Student: The target is an AsnC/Lrp ligand binding domain-containing transcription regulator from candidate division MSBL1, and the binder is a nanobody, numbered sequentially rather than by an antibody scheme.

Target: MAEALILINVEVGTMEKVFERIKKMEQVQRSAMITGPYDIMALAQGRDIEEISQTLMKKIRKIGGVKETTTCVEIE

Starting design: QLQLVESGGGLVQAGGSLRLSCTASGSVSLIGWFRQGPGKEREFVAVIDLRNGRAYYVDSVKGRFTISRDNAKNTLYLQMNSLKSEDTAVYYCAAITASYEFFDYWGKGTRVTVSS

Co-folded model of the target and the binder:
């Protein structure tokens, strides 16, 4: 099982739209909006690193308004 | 009103250790550390989800930094070992209360300087 923290920056005016899409993803266990250097933080869980990197991250990057992502992965 | 108070910053030699503290005045569910180095953007360091106890770290500090907590004092610690010059920064505590989905609560920061 792999766990990840995902930090997301979004286009101006897209915060709530992107956040609602992130919040509904199966792998996302917790999400929060940030008033700081990043816009959205998601705590996610997958079977392995490949599910996180190949499935979840690709879905997130396709959401309209997502500018950048940074992922911190933990392996259990 | 949630307040976060950091302490424990200072000057330390490379290879040394330092422990930062962040005391919260109320209940938090997600709490962690960000830092801003000289001339750099603020960046994520570490966070713990207090509902399940899971901690997450930026790759550059994994194995060197550890979050721990003292629930009786409502205090989060960041143990920083094997410090490097690139760890020099102002370290900020940040948190979300249990009912919120926003990191709206930030401390004033504590300065860490790592010298050679």
């Amino acid at each position: 099982m792999a766990e990840a923290l995902i930090l997301i920056n979004v286009e101006v005016g897209t915060m709530e739209k992107v956040f609602e899409r992130i919040k509904k993803m199966e792998q996302v266990q917790r999400s929060a909006m940030i008033t700081g250097p990043y816009d959205i933080m998601a705590l996610a869980q997958g079977r392995d690193i490949e599910e996180i990197s190949q499935t979840l991250m690709k879905k997130i990057r396709k959401i309209g308004g997502v500018k950048e992502t940074t992922t911190c992965v933990e392996i259990e | 009103q949630l307040q976060l108070v950091e302490s424990g910053g200072g000057l330390v030699q490379a290879g040394g250790s330092l422990r930062l503290s962040c005391t919260a005045s109320g209940s938090v569910s997600l709490i962690g550390w960000f830092r801003q180095g000289p001339g750099k953007e603020r960046e994520f360091v570490a966070v713990i989800d207090l509902r399940n106890g899971r901690a997450y770290y930026v790759d550059s500090v994994k194995g060197r930094f550890t979050i721990s907590r003292d629930n009786a004092k409502n205090t989060l610690y960041l143990q920083m070992n094997s410090l490097k010059s690139e760890d020099t920064a102002v370290y900020y505590c940040a948190a979300i209360t249990a009912s919120y989905e926003f990191f709206d609560y930030w401390g004033k920061g504590t300065r860490v300087t790592v010298s050679s």

How does the nanobody sit?

Tutor: All structures and outcomes here are computed, with no confirmation by measurement. Binder F44 and Y56 lie against the target's strands around L5, while binder F34 and R42 meet its loop at P37. Binder E101, F102 and F103 run along target M33 to T35. Binder D49, R54 and K62 form salt bridges with target R30, E3 and E74, respectively.

Student: The first candidate is S29G/Y56W/F102L. S29 hydrogen-bonds to target R30, Y56 covers target E3, A4, L5 and L43, and F102 lies along target M33 to T35. What happens?

Tutor: The modelled interface deteriorates, and no reliable pose emerges. Tryptophan may be too bulky or leucine too small, but the edits cannot be separated.

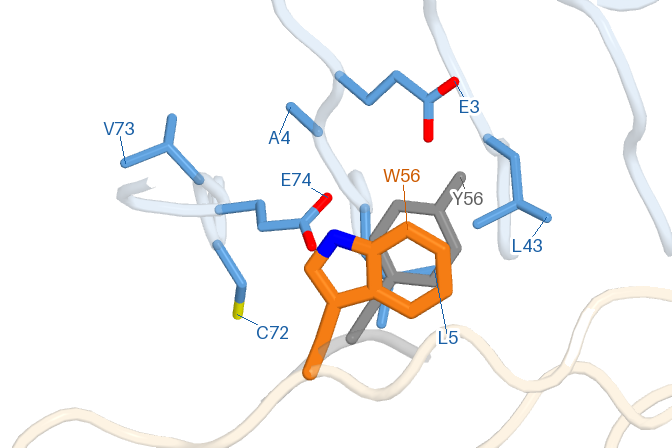
Y56W near target E3, L5 and L43, with the old side chain gray, the new one orange and target residues blue. Here and below, any dashes link polar atoms that lie close in one sampled model; the text goes by what most predictions agree on, which may be fewer bonds.

Student: What about Y56N/F102L/F103S? Besides those same two aromatics, it changes F103, which touches target I34 and M41 and pairs backbones with M33.

Tutor: It is predicted to be strongly deleterious, with no dependable placement. Removing three rings probably sacrifices much of the nonpolar contact.

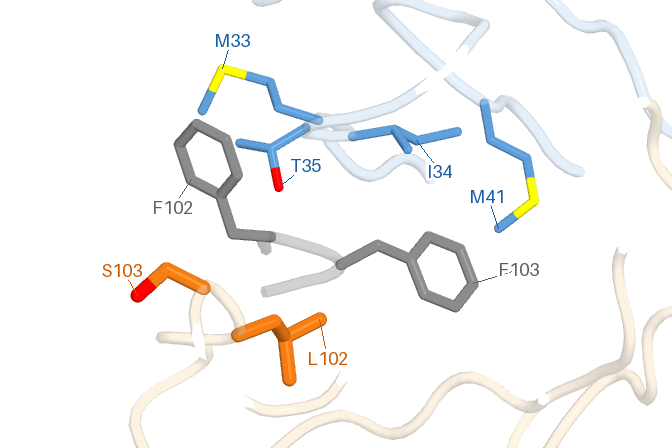
F102L/F103S laid onto the earlier pose, beside target M33, I34, T35 and M41.

Student: And R54Y alone? The arginine rests against target E3 in a salt bridge.

Tutor: It underperforms in silico, and its pose is uncertain. Tyrosine has no positive charge, which this acidic patch appears to favor.

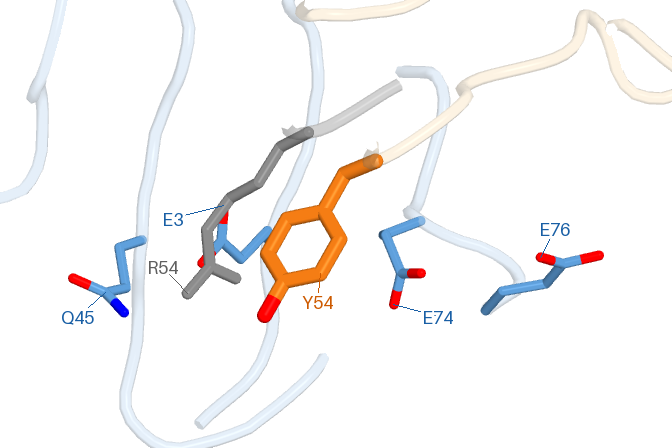
R54Y near target E3, E74 and E76.

Student: Y100G removes a ring that only grazes target R30. Does that matter?

Tutor: The modelled interface improves, making this the best design so far. Glycine also just grazes R30, and binder Y56 loses its packing against target E3, so contacts don't explain the gain. Perhaps the loop settles more easily.

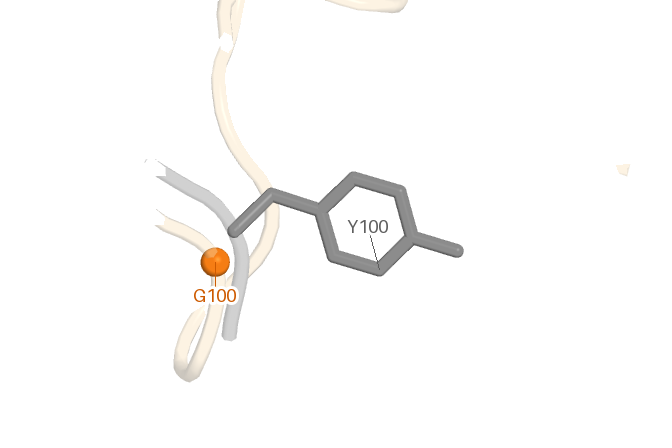
Y100G, with no target residue close enough to be drawn.

Student: With G100 kept, what does A55T/I96L/F103Q do? A55 brushes target E74, I96 brushes target R30 and A32, and F103 contacts target A32 to I34 and M41.

Tutor: It is expected to reduce affinity sharply. The binder shifts and L96 reaches target M41, but Q103 holds no lasting contact, and binder E101 loses target F19 and K23. Polar glutamine may suit that nonpolar patch poorly, though it isn't tested alone.

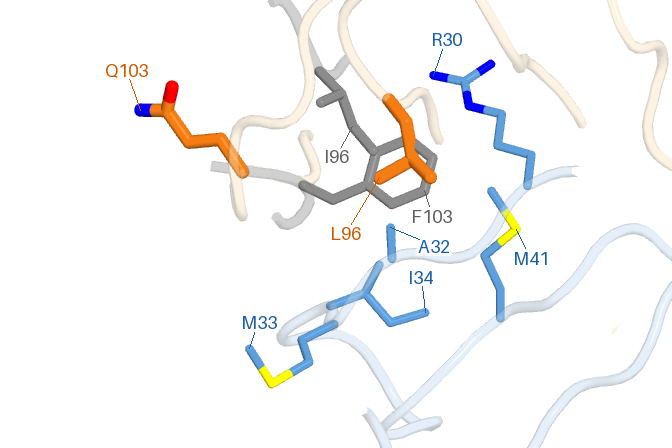
I96L/F103Q near target A32, M33, I34 and M41.

Student: In R51N/Y56Q/G100D, R51 presses against the similarly charged target R30, G100 skims it, and Y56 covers target A4, L5 and L43. How does it fare?

Tutor: It is predicted to be deleterious. N51 hardly reaches R30, D100 has no stable partner, and Q56 keeps only L5. Binder F44 also loses its hydrogen bond to target Y38. Lost packing may outweigh any relief from repulsion.

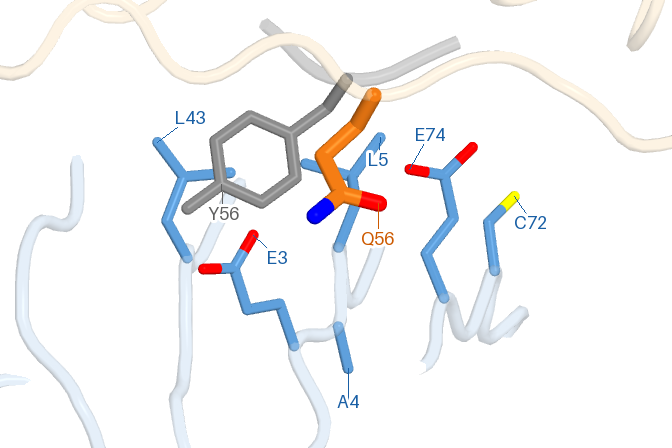
Y56Q near target A4, L5 and L43.

Student: How about L30F/E101P/F103T? L30 touches target R30, E101 meets target F19 and K23, and both E101 and F103 pair backbones with target M33.

Tutor: The modelled interface deteriorates badly, leaving no trustworthy pose. Proline lacks a backbone amide hydrogen and could disrupt the pairing, while threonine offers less surface than phenylalanine.

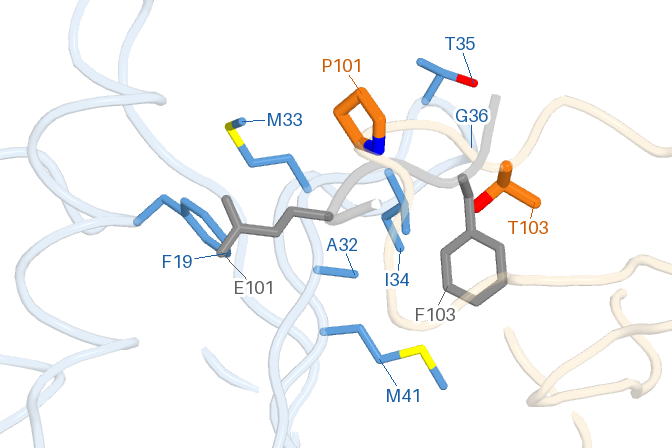
E101P/F103T near target F19, M33, I34 and M41.

Student: Next is R51S/I96F/A98M. R51 crowds target R30, I96 skims target R30 and A32, and A98 has no regular contact.

Tutor: This outperforms in silico and becomes the best design so far. In a shifted pose, S51 hydrogen-bonds to target R30, F96 covers target I34 and M41, and M98 reaches target R30, S31, M41 and L43. Binder F102 gains target M15, while F103 largely disengages. Fuller nonpolar packing and less repulsion could both contribute.

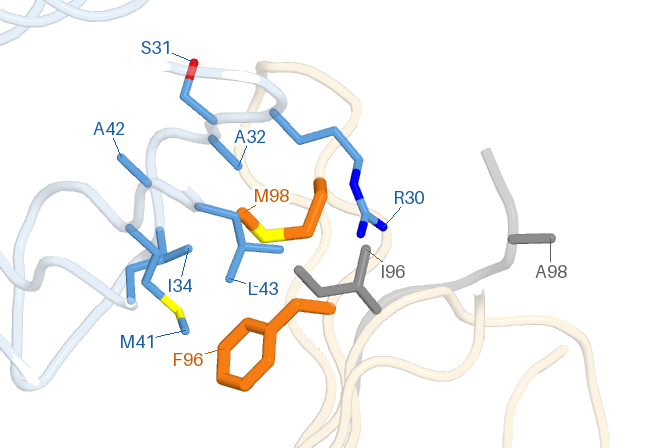
I96F/A98M near target R30, I34, M41 and L43, with the old binder laid onto the new pose.

Student: From there, what of Y56R/F102L/F103I? Y56 now hydrogen-bonds to target E3 amid broad packing, F102 covers target M15 and M33 to T35, and F103 just brushes M33.

Tutor: A large drop in affinity is expected. R56 forms a salt bridge with E3 but gives up target A4, L43 and C72, and L102 loses M15. A charge pair apparently cannot replace the rings' coverage.

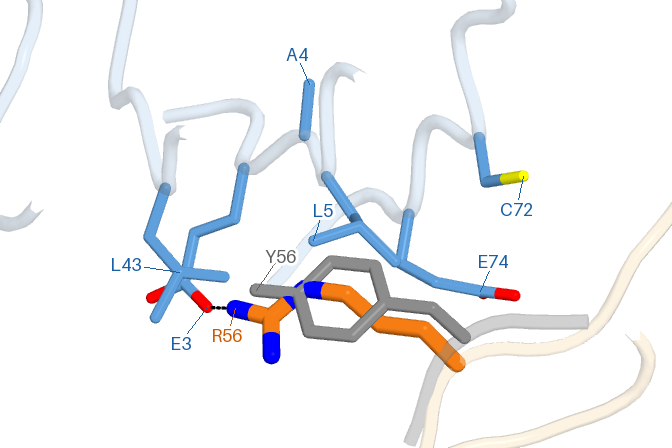
Y56R near target E3, L5, L43 and E74.

Student: Y56L/G100V/F102V changes the rings at 56 and 102 again, plus G100, whose backbone now bonds to target S31 and M33. The result?

Tutor: It underperforms severely in silico. L56 loses target L5, L43 and C72, V100 loses the backbone bonds, and V102 touches only target A32. Being nonpolar seems insufficient without the appropriate shape and reach.

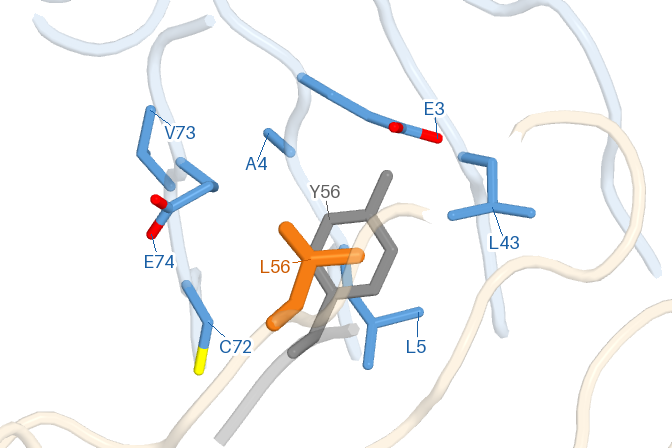
Y56L near target E3, A4, L5 and E74.

Student: And A55T/M98E/D104I? A55 brushes target E74, M98 lies across target R30, S31, M41 and L43, and D104 touches target I34 and hydrogen-bonds to T35.

Tutor: It is predicted to be highly deleterious. E98 disengages, I104 touches T35 without hydrogen bonds, and binder F102 loses target M15 and M33. The likely trouble is a charge placed on a largely nonpolar patch, and a hydrocarbon where an acceptor fits.

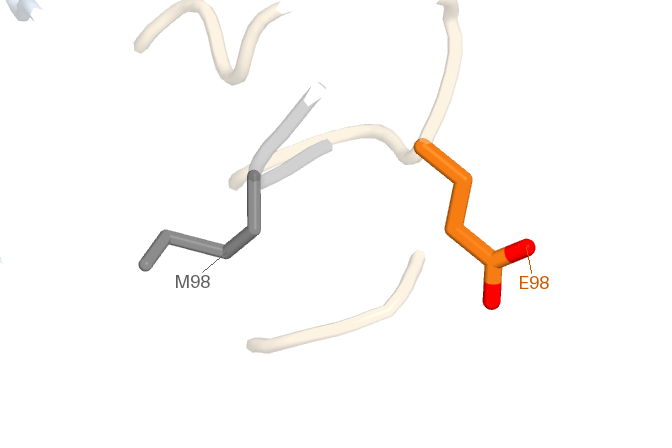
M98E with the old binder laid onto the new pose and no target residue close enough to be drawn.

Student: What follows from D49E/R54N/D104L? The old residues pair with target R30, E3 and T35, respectively.

Tutor: The modelled interface deteriorates greatly, and the placement is unresolved. Asparagine cannot form a salt bridge, leucine's side chain cannot hydrogen-bond, and glutamate may be too long. Any of these could contribute.

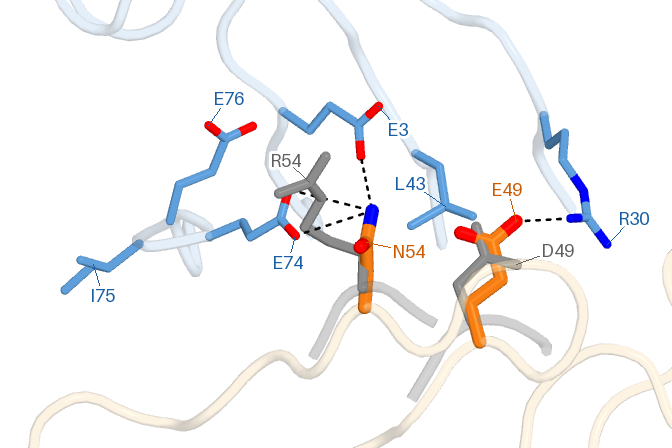
D49E/R54N near target E3, R30, E74 and E76.

Student: In V28A/S29D/T97V, S29 only skims target R30, and the other two have no persistent contact. Any effect?

Tutor: It is expected to enhance affinity and is now the best design so far. A28 stays clear, D29 grazes R30 and V97 grazes target A32. Binder R54 gains packing against target E74, while S51 loses its bond to R30. These contacts explain little, though D29 might attract R30 from a distance.

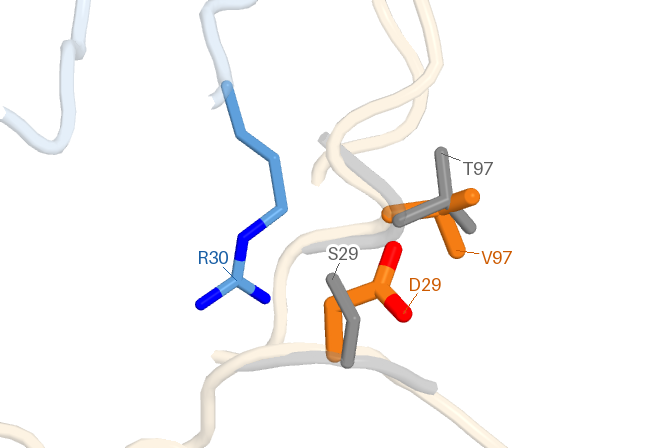
S29D/T97V with target R30.

Student: Building on that, consider D49M/A55K/F102I. D49 pairs with target R30, A55 brushes target E74, and F102 covers target M15 and M33 to T35, also bonding to the M33 backbone.

Tutor: It underperforms by a wide margin in silico. M49 trades the salt bridge for contact with target L43, K55 remains peripheral, and I102 loses M15, T35 and the backbone bond. The losses at both 49 and 102 plausibly matter.

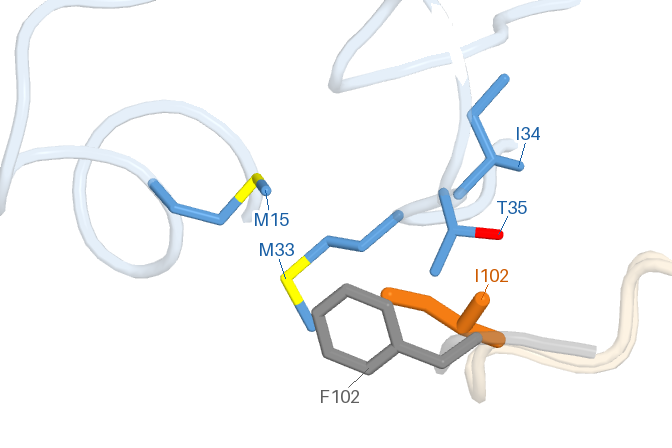
F102I near target M15, M33, I34 and T35.

Student: D49G/Y56V/F102H edits D49 and F102 again, along with Y56, which bonds to target E3 and covers the patch around L5. What is predicted?

Tutor: A steep loss of affinity is predicted, with no credible pose. A salt bridge and two packing sites are probably compromised together.

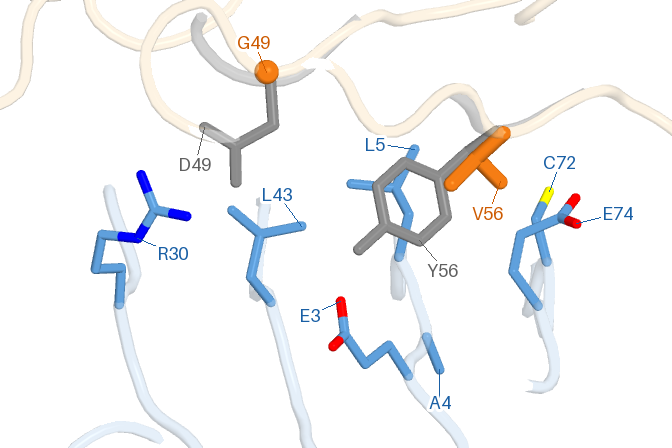
D49G/Y56V laid onto the earlier pose, near target E3, L5, R30 and L43.

Student: What about D49K by itself, reversing the charge paired with target R30?

Tutor: The modelled interface deteriorates markedly. K49 pairs with target E3 instead, and binder Y56 gains target C72 but loses L43. This single edit suggests that aspartate's pairing with R30 matters, and that another salt bridge is no substitute.

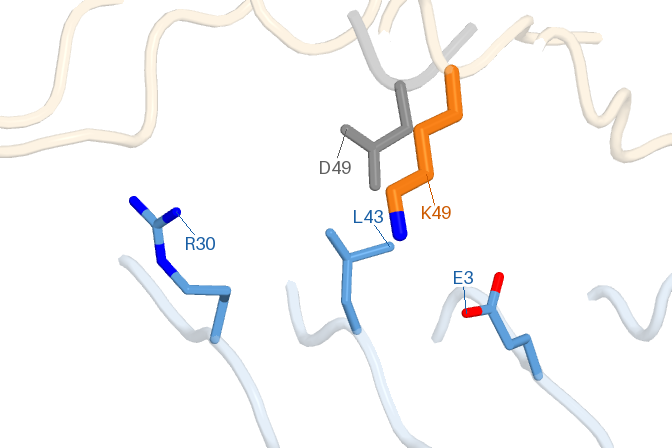
D49K near target E3, R30 and L43.

Student: And R54K/M98Y/D104V? R54 now bridges target E3 and E76, M98 spans target R30 to A32, M41 and L43, and D104 bonds to target T35.

Tutor: It is predicted to be very deleterious, and the binder cannot be placed reliably. Lysine may not span both glutamates, tyrosine may fit less well than flexible methionine, and valine lacks aspartate's acceptors.

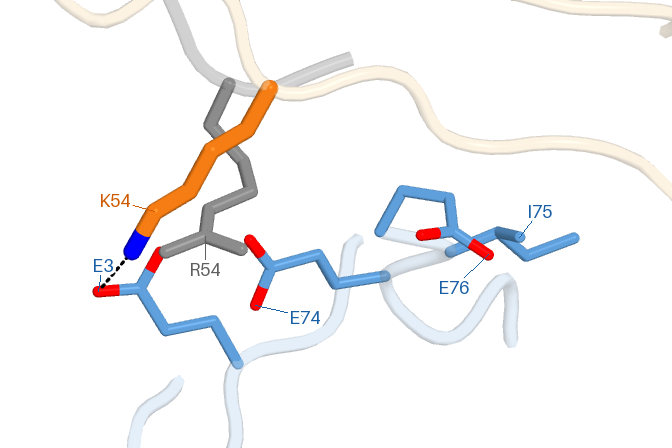
R54K near target E3, E74 and E76.

Student: What does A55T do alone, where alanine just brushes target E74?

Tutor: It is predicted to be neutral and is not kept. T55 also only brushes E74, and binder R54 loses its packing there. The earlier candidates containing A55T therefore probably suffer from their other edits.

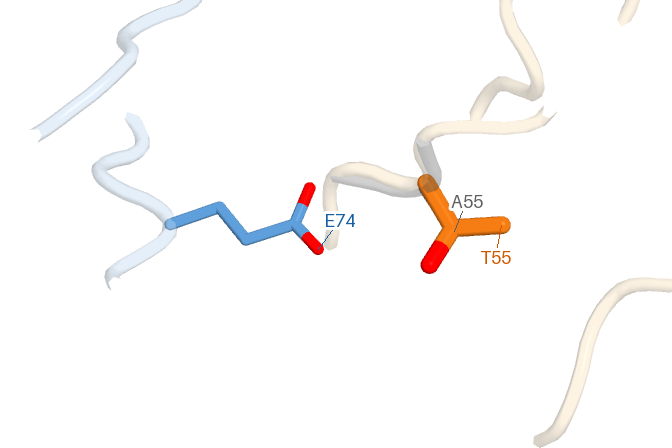
A55T beside target E74.

Student: How does A55P/F102M/F103Y compare? A55 and F103 graze target E74 and M33, respectively, while F102 covers target M15 and M33 to T35.

Tutor: It underperforms in silico. M102 keeps M33 to T35 but loses M15 and the backbone bond, Y103 has no stable contact, and binder K62 loses its bond to target V73. Methionine may only partly mimic the ring, and proline could distort the nearby backbone.

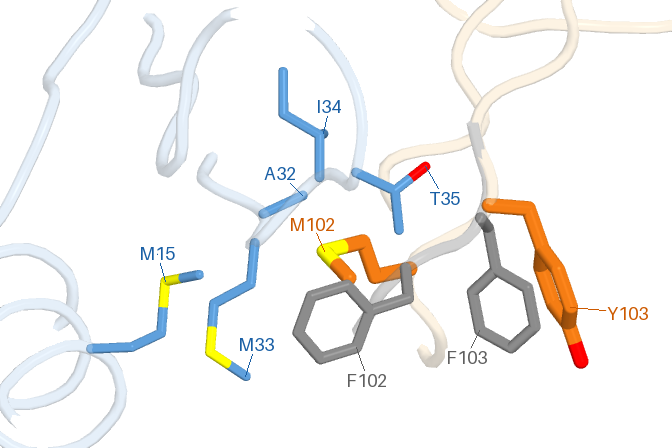
F102M/F103Y near target M15, M33, I34 and T35.

Student: Which design comes out best overall?

Tutor: The one carrying V28A/S29D/R51S/I96F/T97V/A98M/Y100G. It far outperforms the start in silico, with a confidently predicted interface.

Final design: QLQLVESGGGLVQAGGSLRLSCTASGSADLIGWFRQGPGKEREFVAVIDLSNGRAYYVDSVKGRFTISRDNAKNTLYLQMNSLKSEDTAVYYCAAFVMSGEFFDYWGKGTRVTVSS

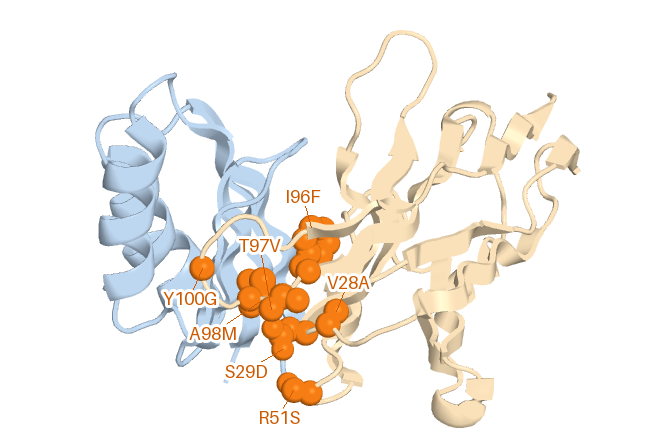
The whole final complex, with the target pale blue, the binder pale orange and side chains that differ from the start as orange spheres.

Student: So what does this target want from a binder?

Tutor: The predictions favor broad nonpolar coverage of its strands: tyrosine at binder 56 over target L5 and L43, phenylalanine at 96 and methionine at 98 around target M41, and phenylalanine at 102 reaching target M15. Glycine suits 100, where the backbone pairs with target M33. Binder F34, F44 and W106 add aromatic contacts along target G36 to Y38, though no edit tests them.

Around that core, they favor matched polar partners: aspartate at 49 for target R30, arginine at 54 for target E3 and E76, and aspartate at 104 for target T35. They argue against reversing the charge at 49, removing it at 54, adding one at 98, making 104 nonpolar, or replacing the rings at 56 and 102. Of these preferences, only those at 49, 54 and 100 rest on single edits; the others are inferred from combinations.